Client: The target is a DUF4261 domain-containing protein from a Deltaproteobacteria bacterium.

Target sequence: MKGALGFFVPAGEALRSREQIEAAMGRKAGQGPPPIDMWSNIRAIALLQEEGERWLLIDLVGMGQLGLPDQEAIFADGKEQPDAVQGLLRNACMHVLSGRPIPAGSTSDDGAGRRWTASFATGVVAPKRDVVRWLPEQGPRPSEALLQKLTPR

Starting minibinder: VIVGNPMANPERPLIFYKGFHRALERKLRKMPPGADEEKRRMILAQMASNREAIRELRRELAQ

Predicted structure:
């Protein structure tokens, strides 16, 4: 039985059989969506505006339940494709789940033509946690002062 | 390191599910008895699903 779309329905209800096969849209195990949504949430948060840029956060929260780092991306509004950023974070999460660390300086292409670089950090915005932080290889990056203001004590 | 889509080639999904299964085992081992029973049930259910996925993937790769 495939996973639900964040909603579990009792056995026997017909409407789950087609929709829950979102999990079965690849009937083979390697073609369905990865099962990480039960263990993590994606958040999208507008951060403070600084130096002519509105800064945005997309992060993935919850991997600490399994003793693993969360993932976060910080970027200027209008410079990146948020759906591509979400995919990047899910790929990074699955990379770590497969037993492979993400060292600082690692890179990832997001499928929208953007390359991102990883570092280790304390995540901006609560909860206080260790994260892999992804910043764009090209284009504006948040200042260290902004990052420090946003980082929980 | 280059981080990509872990589902991009035939052996990557198997590596993913094995690693995920080990992470769940570690978490289960560290959980105090009698605490967080709902989370324990979720972990056990995910481990069962992972075993089935691993079995299917091995079958396909042996083909």
């Amino acid at each position: 039985m495939k996973g639900a779309l964040g909603f579990f329905v009792p056995a026997g209800e017909a409407l789950r059989s087609r929709e829950q096969i979102e999990a079965a849209m690849g009937r083979k195990a390697g073609q369905g969506p990865p099962p990480i949504d039960m263990w993590s949430n994606i958040r999208a948060i507008a951060l403070l505006q600084e130096e002519g840029e509105r800064w945005l956060l997309i992060d993935l929260v919850g991997m600490g339940q399994l003793g693993l780092p969360d993932q976060e991306a910080i970027f200027a509004d209008g410079k990146e494709q948020p759906d591509a950023v979400q995919g990047l974070l899910r790929n990074a999460c699955m990379h770590v789940l497969s037993g492979r660390p993400i060292p600082a300086g690692s890179t990832s292409d997001d499928g929208a033509g953007r390359r991102w670089t990883a570092s280790f950090a304390t995540g901006v915005v609560a909860p206080k946690r260790d994260v892999v932080r992804w910043l764009p290889e090209q284009g504006p990056r948040p200042s260290e002062a902004l990052l420090q203001k946003l980082t929980p004590r | 390191v280059i981080v990509g889509n872990p589902m991009a080639n035939p052996e990557r999904p198997l590596i993913f599910y094995k690693g995920f299964h080990r992470a769940l085992e570690r978490k289960l081992r560290k959980m105090p008895p009698g605490a967080d029973e709902e989370k324990r049930r979720m972990i056990l259910a995910q481990m069962a699903s992972n075993r089935e996925a691993i079995r299917e993937l091995r079958r396909e790769l042996a083909q």

Consultant: The structures and binding effects discussed here come from computation, so they are plausible estimates rather than measurements.

Client: What does P13Q/I43A do? The binder's Pro13, in helix 1, has no consistent contact, and its Ile43, in helix 2, rests against the target's Trp39.

Consultant: This variant is a better predicted binder and becomes the incumbent. Gln13 grazes the target's Arg27 and Lys28, while Ala43 only brushes Trp39. The binder repositions, bringing its Lys27 against Trp39 but losing contacts that include a backbone hydrogen bond to the target's Leu97. Replacing proline may steady the helix, but neither change can be credited alone.

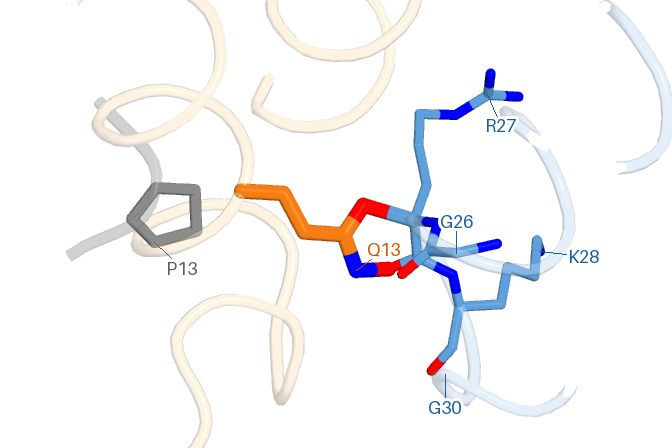
P13Q near the target's Arg27 and Lys28, with the old side chain gray, the new one orange and target residues blue. The close-ups each come from a single predicted structure, whose polar contacts are dashed; the text follows the consensus of the predictions, so the two can differ.

Client: And K39L? The binder's Lys39, in helix 2, hydrogen-bonds to the target's Gln65.

Consultant: Predicted affinity is much higher, so Leu39 is carried forward. It lies against the target's Trp39, which the binder's Lys27 now leaves, and the binder's Asn5 gains contact with the target's Asn91. Covering an indole ring with a nonpolar side chain is probably worth more than an exposed hydrogen bond.

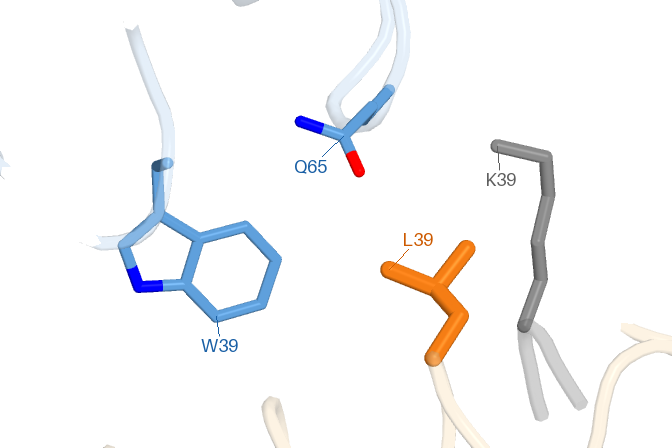
K39L beside the target's Trp39 and Gln65.

Client: What about L24N? The binder's Leu24, in helix 1, also touches Trp39.

Consultant: It is predicted to diminish binding sharply, and the incumbent stays. Asn24 finds no lasting partner and the binder moves: its Tyr17 leaves the target's Pro35, and its Lys27 loses Leu66 and a hydrogen bond to the Gln65 backbone. In this setting, the cost may lie in that rearrangement as much as in the missing leucine.

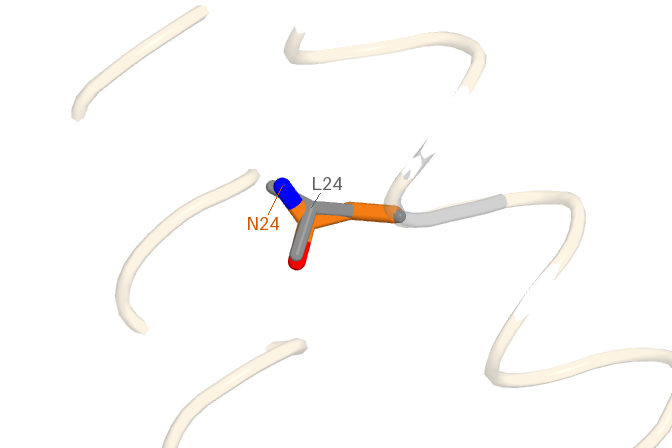
L24N, with the old binder overlaid on the new pose and no target residue near enough to draw.

Client: How does M7E/F16Y fare? The binder's Met7, in the N-terminal loop, touches the target's Met94, and its Phe16, in helix 1, sits among Pro35, Ile36, Met94 and Leu97.

Consultant: The pair is computed to be strongly unfavorable and is dropped. No reliable binding arrangement emerges. Both changes bring polar groups to a greasy patch, where shedding water is likely costly, though their effects cannot be separated.

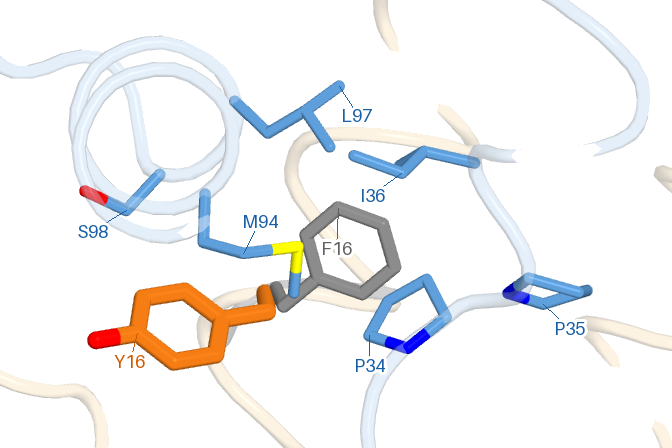
F16Y among the target's Pro35, Ile36, Met94 and Leu97.

Client: And L24S/L39Q? Both binder leucines lean on the target's Trp39.

Consultant: This is a much poorer predicted binder, with no dependable placement on the target, so the incumbent remains. Stripping two nonpolar neighbors from the tryptophan at once plausibly leaves too little to hold it.

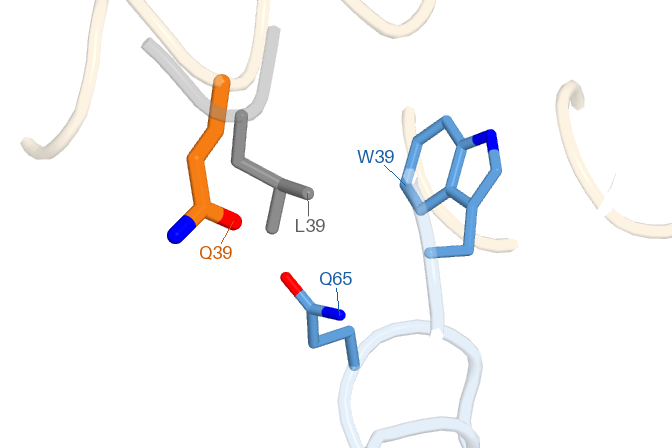
L39Q overlaid on the earlier pose, beside the target's Trp39 and Gln65.

Client: What happens with I2L/P6L? In the binder's loop, Ile2 skims the target's His95 and Thr107, and Pro6 nestles against Asn91 and Met94.

Consultant: Predicted affinity is far lower, and neither change is kept. Leu2 only grazes Thr107 and Ser108, while Leu6 retains Met94 but loses Asn91. Proline's ring restricts the backbone and may hold the loop in a shape that fits, although the change at position 2 could contribute too.

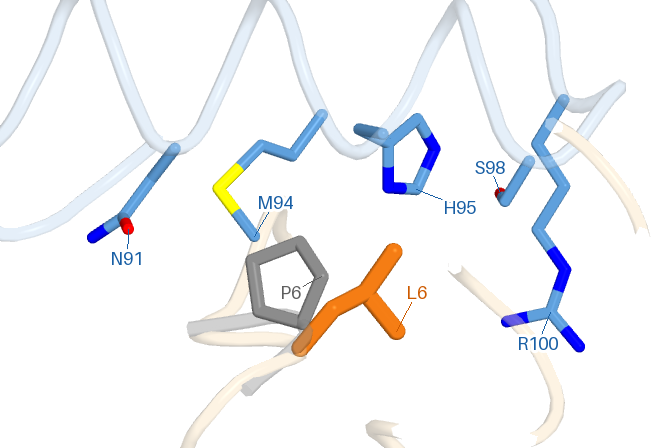
P6L near the target's Asn91, Met94 and His95.

Client: How about I2E/L24N/S49I? The binder's Ile2 lightly touches His95 and Thr107, its Leu24 contacts Trp39, and its Ser49, in helix 2, brushes the target's Met25.

Consultant: The combination is predicted to stabilize the complex, and it is the new incumbent. Glu2 hydrogen-bonds to the target's Thr107 and forms a salt bridge with Arg115. Asn24 grazes Trp39 and Leu66, and Ile49 has no regular partner. The binder's Phe20, Leu39 and Gln46 also gain contacts with Ile36, Gln65 and Met38, respectively. The charge pair is an appealing explanation, but it is not isolated. L24N was unfavorable alone, so its effect either depends on context or is outweighed here.

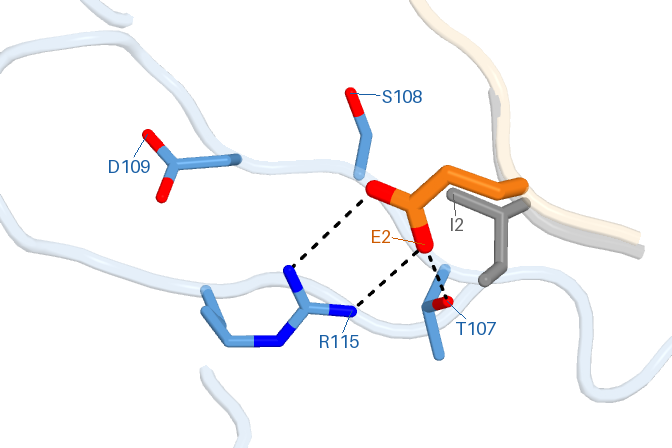
I2E beside the target's Thr107, Ser108, Asp109 and Arg115.

Client: And V3I/N24D/L39I? The binder's Val3 tucks against the target's His95, Ile102 and Trp134, with its backbone bonded to Thr107 and Ser108. Its Asn24 skims Trp39 and Leu66, and its Leu39 touches Trp39 and Gln65.

Consultant: These changes are predicted to diminish binding greatly, so they are set aside. Ile3 keeps its neighbors but loses the hydrogen bond to Ser108. Asp24 hydrogen-bonds to Trp39, and Ile39 keeps Trp39 but loses Gln65. The binder's Glu2, Asn5 and Met7 each give up an interaction too. A larger residue at position 3 may nudge the loop out of place, but any of the changes could be responsible.

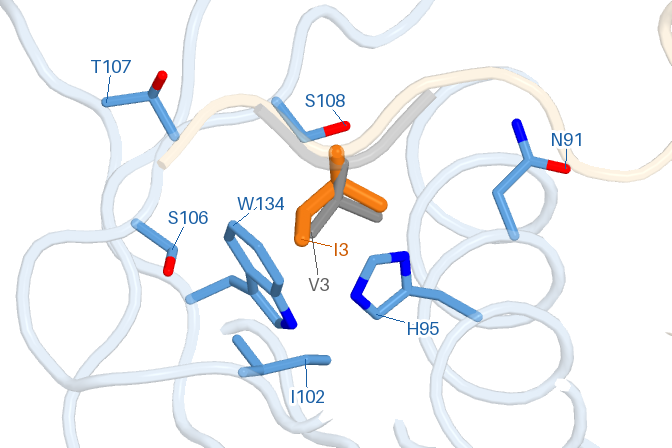
V3I, with the old binder overlaid on the new pose, among the target's His95, Ile102, Thr107 and Trp134.

Client: What does P6F do? The binder's Pro6 now sits against the target's Asn91, Met94 and His95.

Consultant: It is computed to be highly unfavorable, and proline stays. Phe6 touches His95 and Ser98 but leaves Asn91 and Met94. As with leucine here, a bulkier side chain loses Asn91, suggesting that proline's compact, rigid shape matters more than added nonpolar surface.

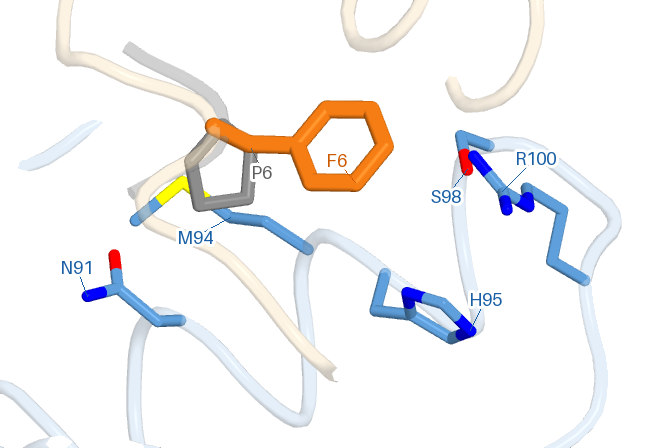
P6F near the target's Asn91, Met94, His95 and Ser98.

Client: What about M7E/F16Y on the present incumbent? The binder's Met7 and Phe16 both touch the target's Pro35 and Met94, and Phe16 also reaches Leu97.

Consultant: Again the result is a far poorer predicted binder with no trustworthy pose, and it is not adopted. The intervening changes do not rescue the pair, consistent with this patch preferring nonpolar partners.

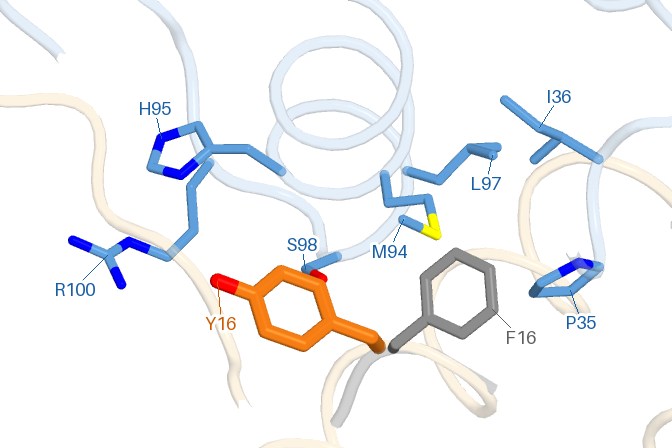
F16Y overlaid on the earlier pose, among the target's Pro35, Met94 and Leu97.

Client: And E2H/Q13W/F20W? The binder's Glu2 bonds to Thr107 and Arg115, and its Gln13 grazes the target's Met25, Arg27 and Ala29. Its Phe20, in helix 1, fits against Ile36, Trp39 and Leu97.

Consultant: They are predicted to destabilize the complex severely, leaving the incumbent in place. The binder has no convincing position. Histidine cannot replace the negative charge facing Arg115, and the tryptophans may crowd the interface, but the individual costs are unknown.

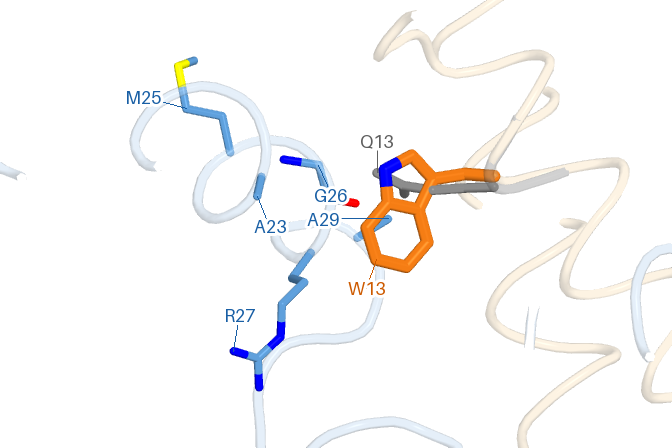
Q13W overlaid on the earlier pose, near the target's Met25, Arg27 and Ala29.

Client: What of R58E? The binder's Arg58, late in helix 2, has no regular contact with the target.

Consultant: Predicted affinity is essentially unchanged, and Arg58 is retained. Glu58 makes no lasting contact either, so the charge reversal is probably too remote to matter.

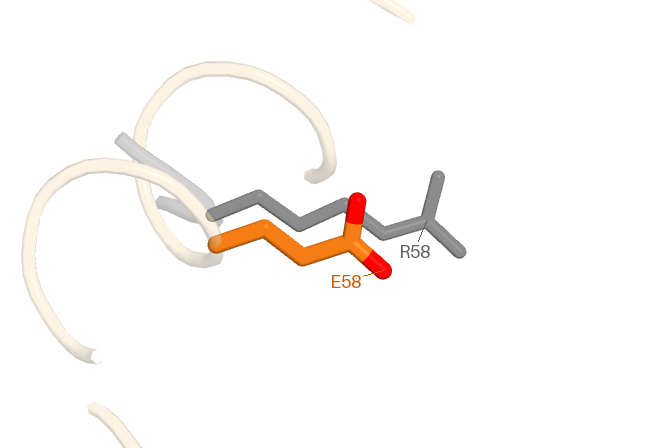
R58E, with no target residue near enough to draw.

Client: How does F20W/A43F fare? The binder's Phe20 touches the target's Ile36, Trp39 and Leu97, while its Ala43 just reaches Trp39.

Consultant: Predicted affinity is much lower, so both changes are discarded. Trp20 keeps Trp39 and Leu97 but loses Ile36, and Phe43 meets Leu66. The binder settles differently, with its Lys27 trading a hydrogen bond to the Gln65 backbone for one to Leu66. Added bulk around Trp39 may force this move, though neither change is isolated.

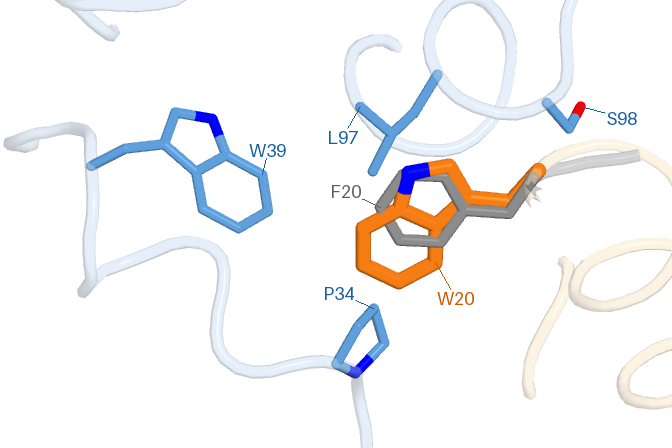
F20W, with the old binder overlaid on the new pose, beside the target's Trp39 and Leu97.

Client: And L39Q/Q46E? The binder's Leu39 contacts the target's Trp39 and Gln65. Its Gln46, in helix 2, lies against Met38 and Trp39 and hydrogen-bonds to the tryptophan.

Consultant: The variant is computed to be very unfavorable and is not kept. Neither new residue holds on to the target. The displaced binder loses contacts at Pro6, Met7 and Phe20, and its Arg41 approaches the target's like-charged Arg18. Making both positions more water-loving likely releases helix 2 from Trp39.

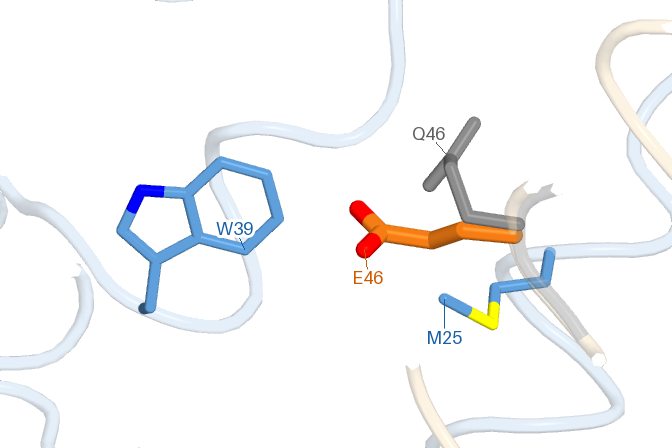
Q46E, with the old binder overlaid on the new pose, near the target's Met25 and Trp39.

Client: What about V3K? The binder's Val3 sits among the target's His95, Ile102 and Trp134, with backbone bonds to Thr107 and Ser108.

Consultant: This change alone is predicted to destabilize the complex greatly, so valine stays. No credible pose remains. A long, charged lysine probably cannot fit this largely nonpolar pocket, and that may also undo the backbone pairing.

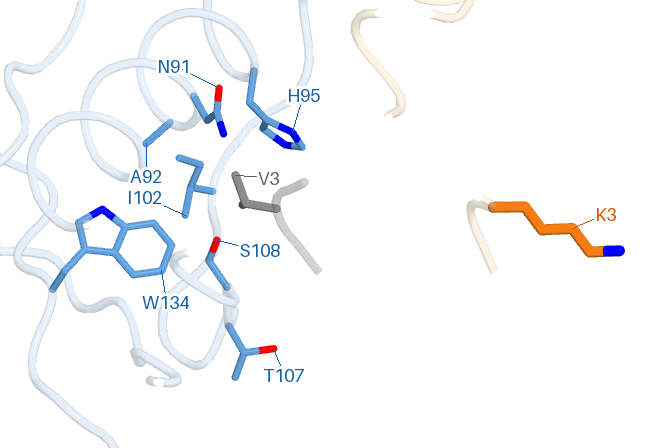
V3K overlaid on the earlier pose, among the target's His95, Ile102 and Trp134.

Client: And E2D/N5S/E56H? The binder's Glu2 bonds to Thr107 and Arg115, its loop residue Asn5 rests on Asn91, and its Glu56, in helix 2, skims the target's Ala29.

Consultant: This is a substantially poorer predicted binder, and the incumbent holds. Asp2 hydrogen-bonds to Ser108 but loses the salt bridge, Ser5 only brushes Asn91, and His56 grazes Met25. The binder's Val1 and Val3 both lose their backbone bonds to Thr107. Aspartate may be too short to reach Arg115 without disturbing the loop, although the other changes could share the cost.

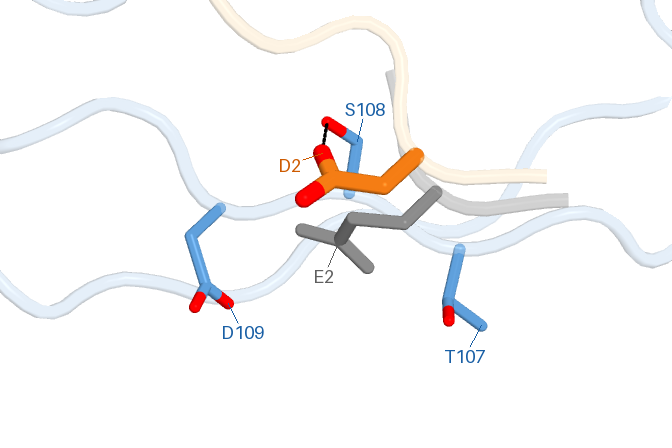
E2D, with the old binder overlaid on the new pose, beside the target's Thr107, Ser108 and Asp109.

Client: Which design comes out best?

Consultant: The one carrying I2E/P13Q/L24N/K39L/I43A/S49I. Its interface is modelled with confidence, and its predicted affinity is far higher than that of the starting design.

Final sequence: VEVGNPMANPERQLIFYKGFHRANERKLRKMPPGADEELRRMALAQMAINREAIRELRRELAQ

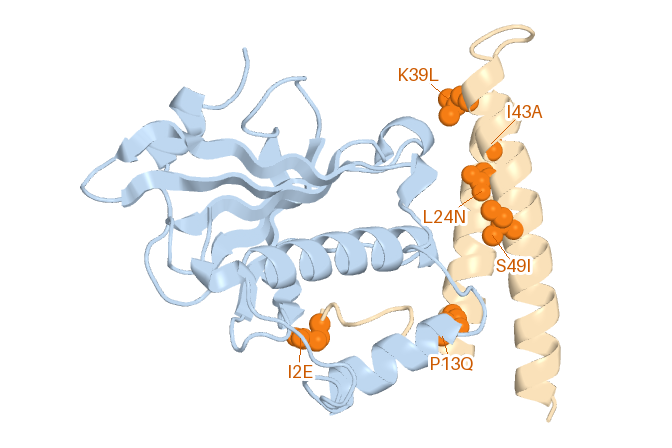
The final complex, with the target pale blue, the binder pale orange and side chains that differ from the start as orange spheres.

Client: What does this target want from a binder?

Consultant: The predictions favor an N-terminal loop whose backbone pairs with the target's strand at Thr107. That loop does best with a small nonpolar Val3 against His95, Ile102 and Trp134, and a compact Pro6 against Asn91 and Met94. Glu2 reaching Arg115 looks helpful, though it is never tested alone.

They also favor nonpolar cover for the target's Pro35, Met94 and Leu97, supplied by the binder's Met7, Phe16, Tyr17 and Phe20. The target's Trp39 is surrounded by the binder's Phe20, Leu39, Met42 and hydrogen-bonding Gln46, with Lys27 holding the nearby Gln65 backbone. Leucine at binder position 39 is the clearest single predicted gain, while position 24 may depend on context and position 58 tolerates a charge reversal.

The predictions argue against lysine at position 3 and bulk at position 6. With less certainty, because the changes come in groups, they also disfavor polar replacements at 7, 16 and 39, extra bulk at 20 and 43, and a shorter or charged side chain at 2 and 46, respectively.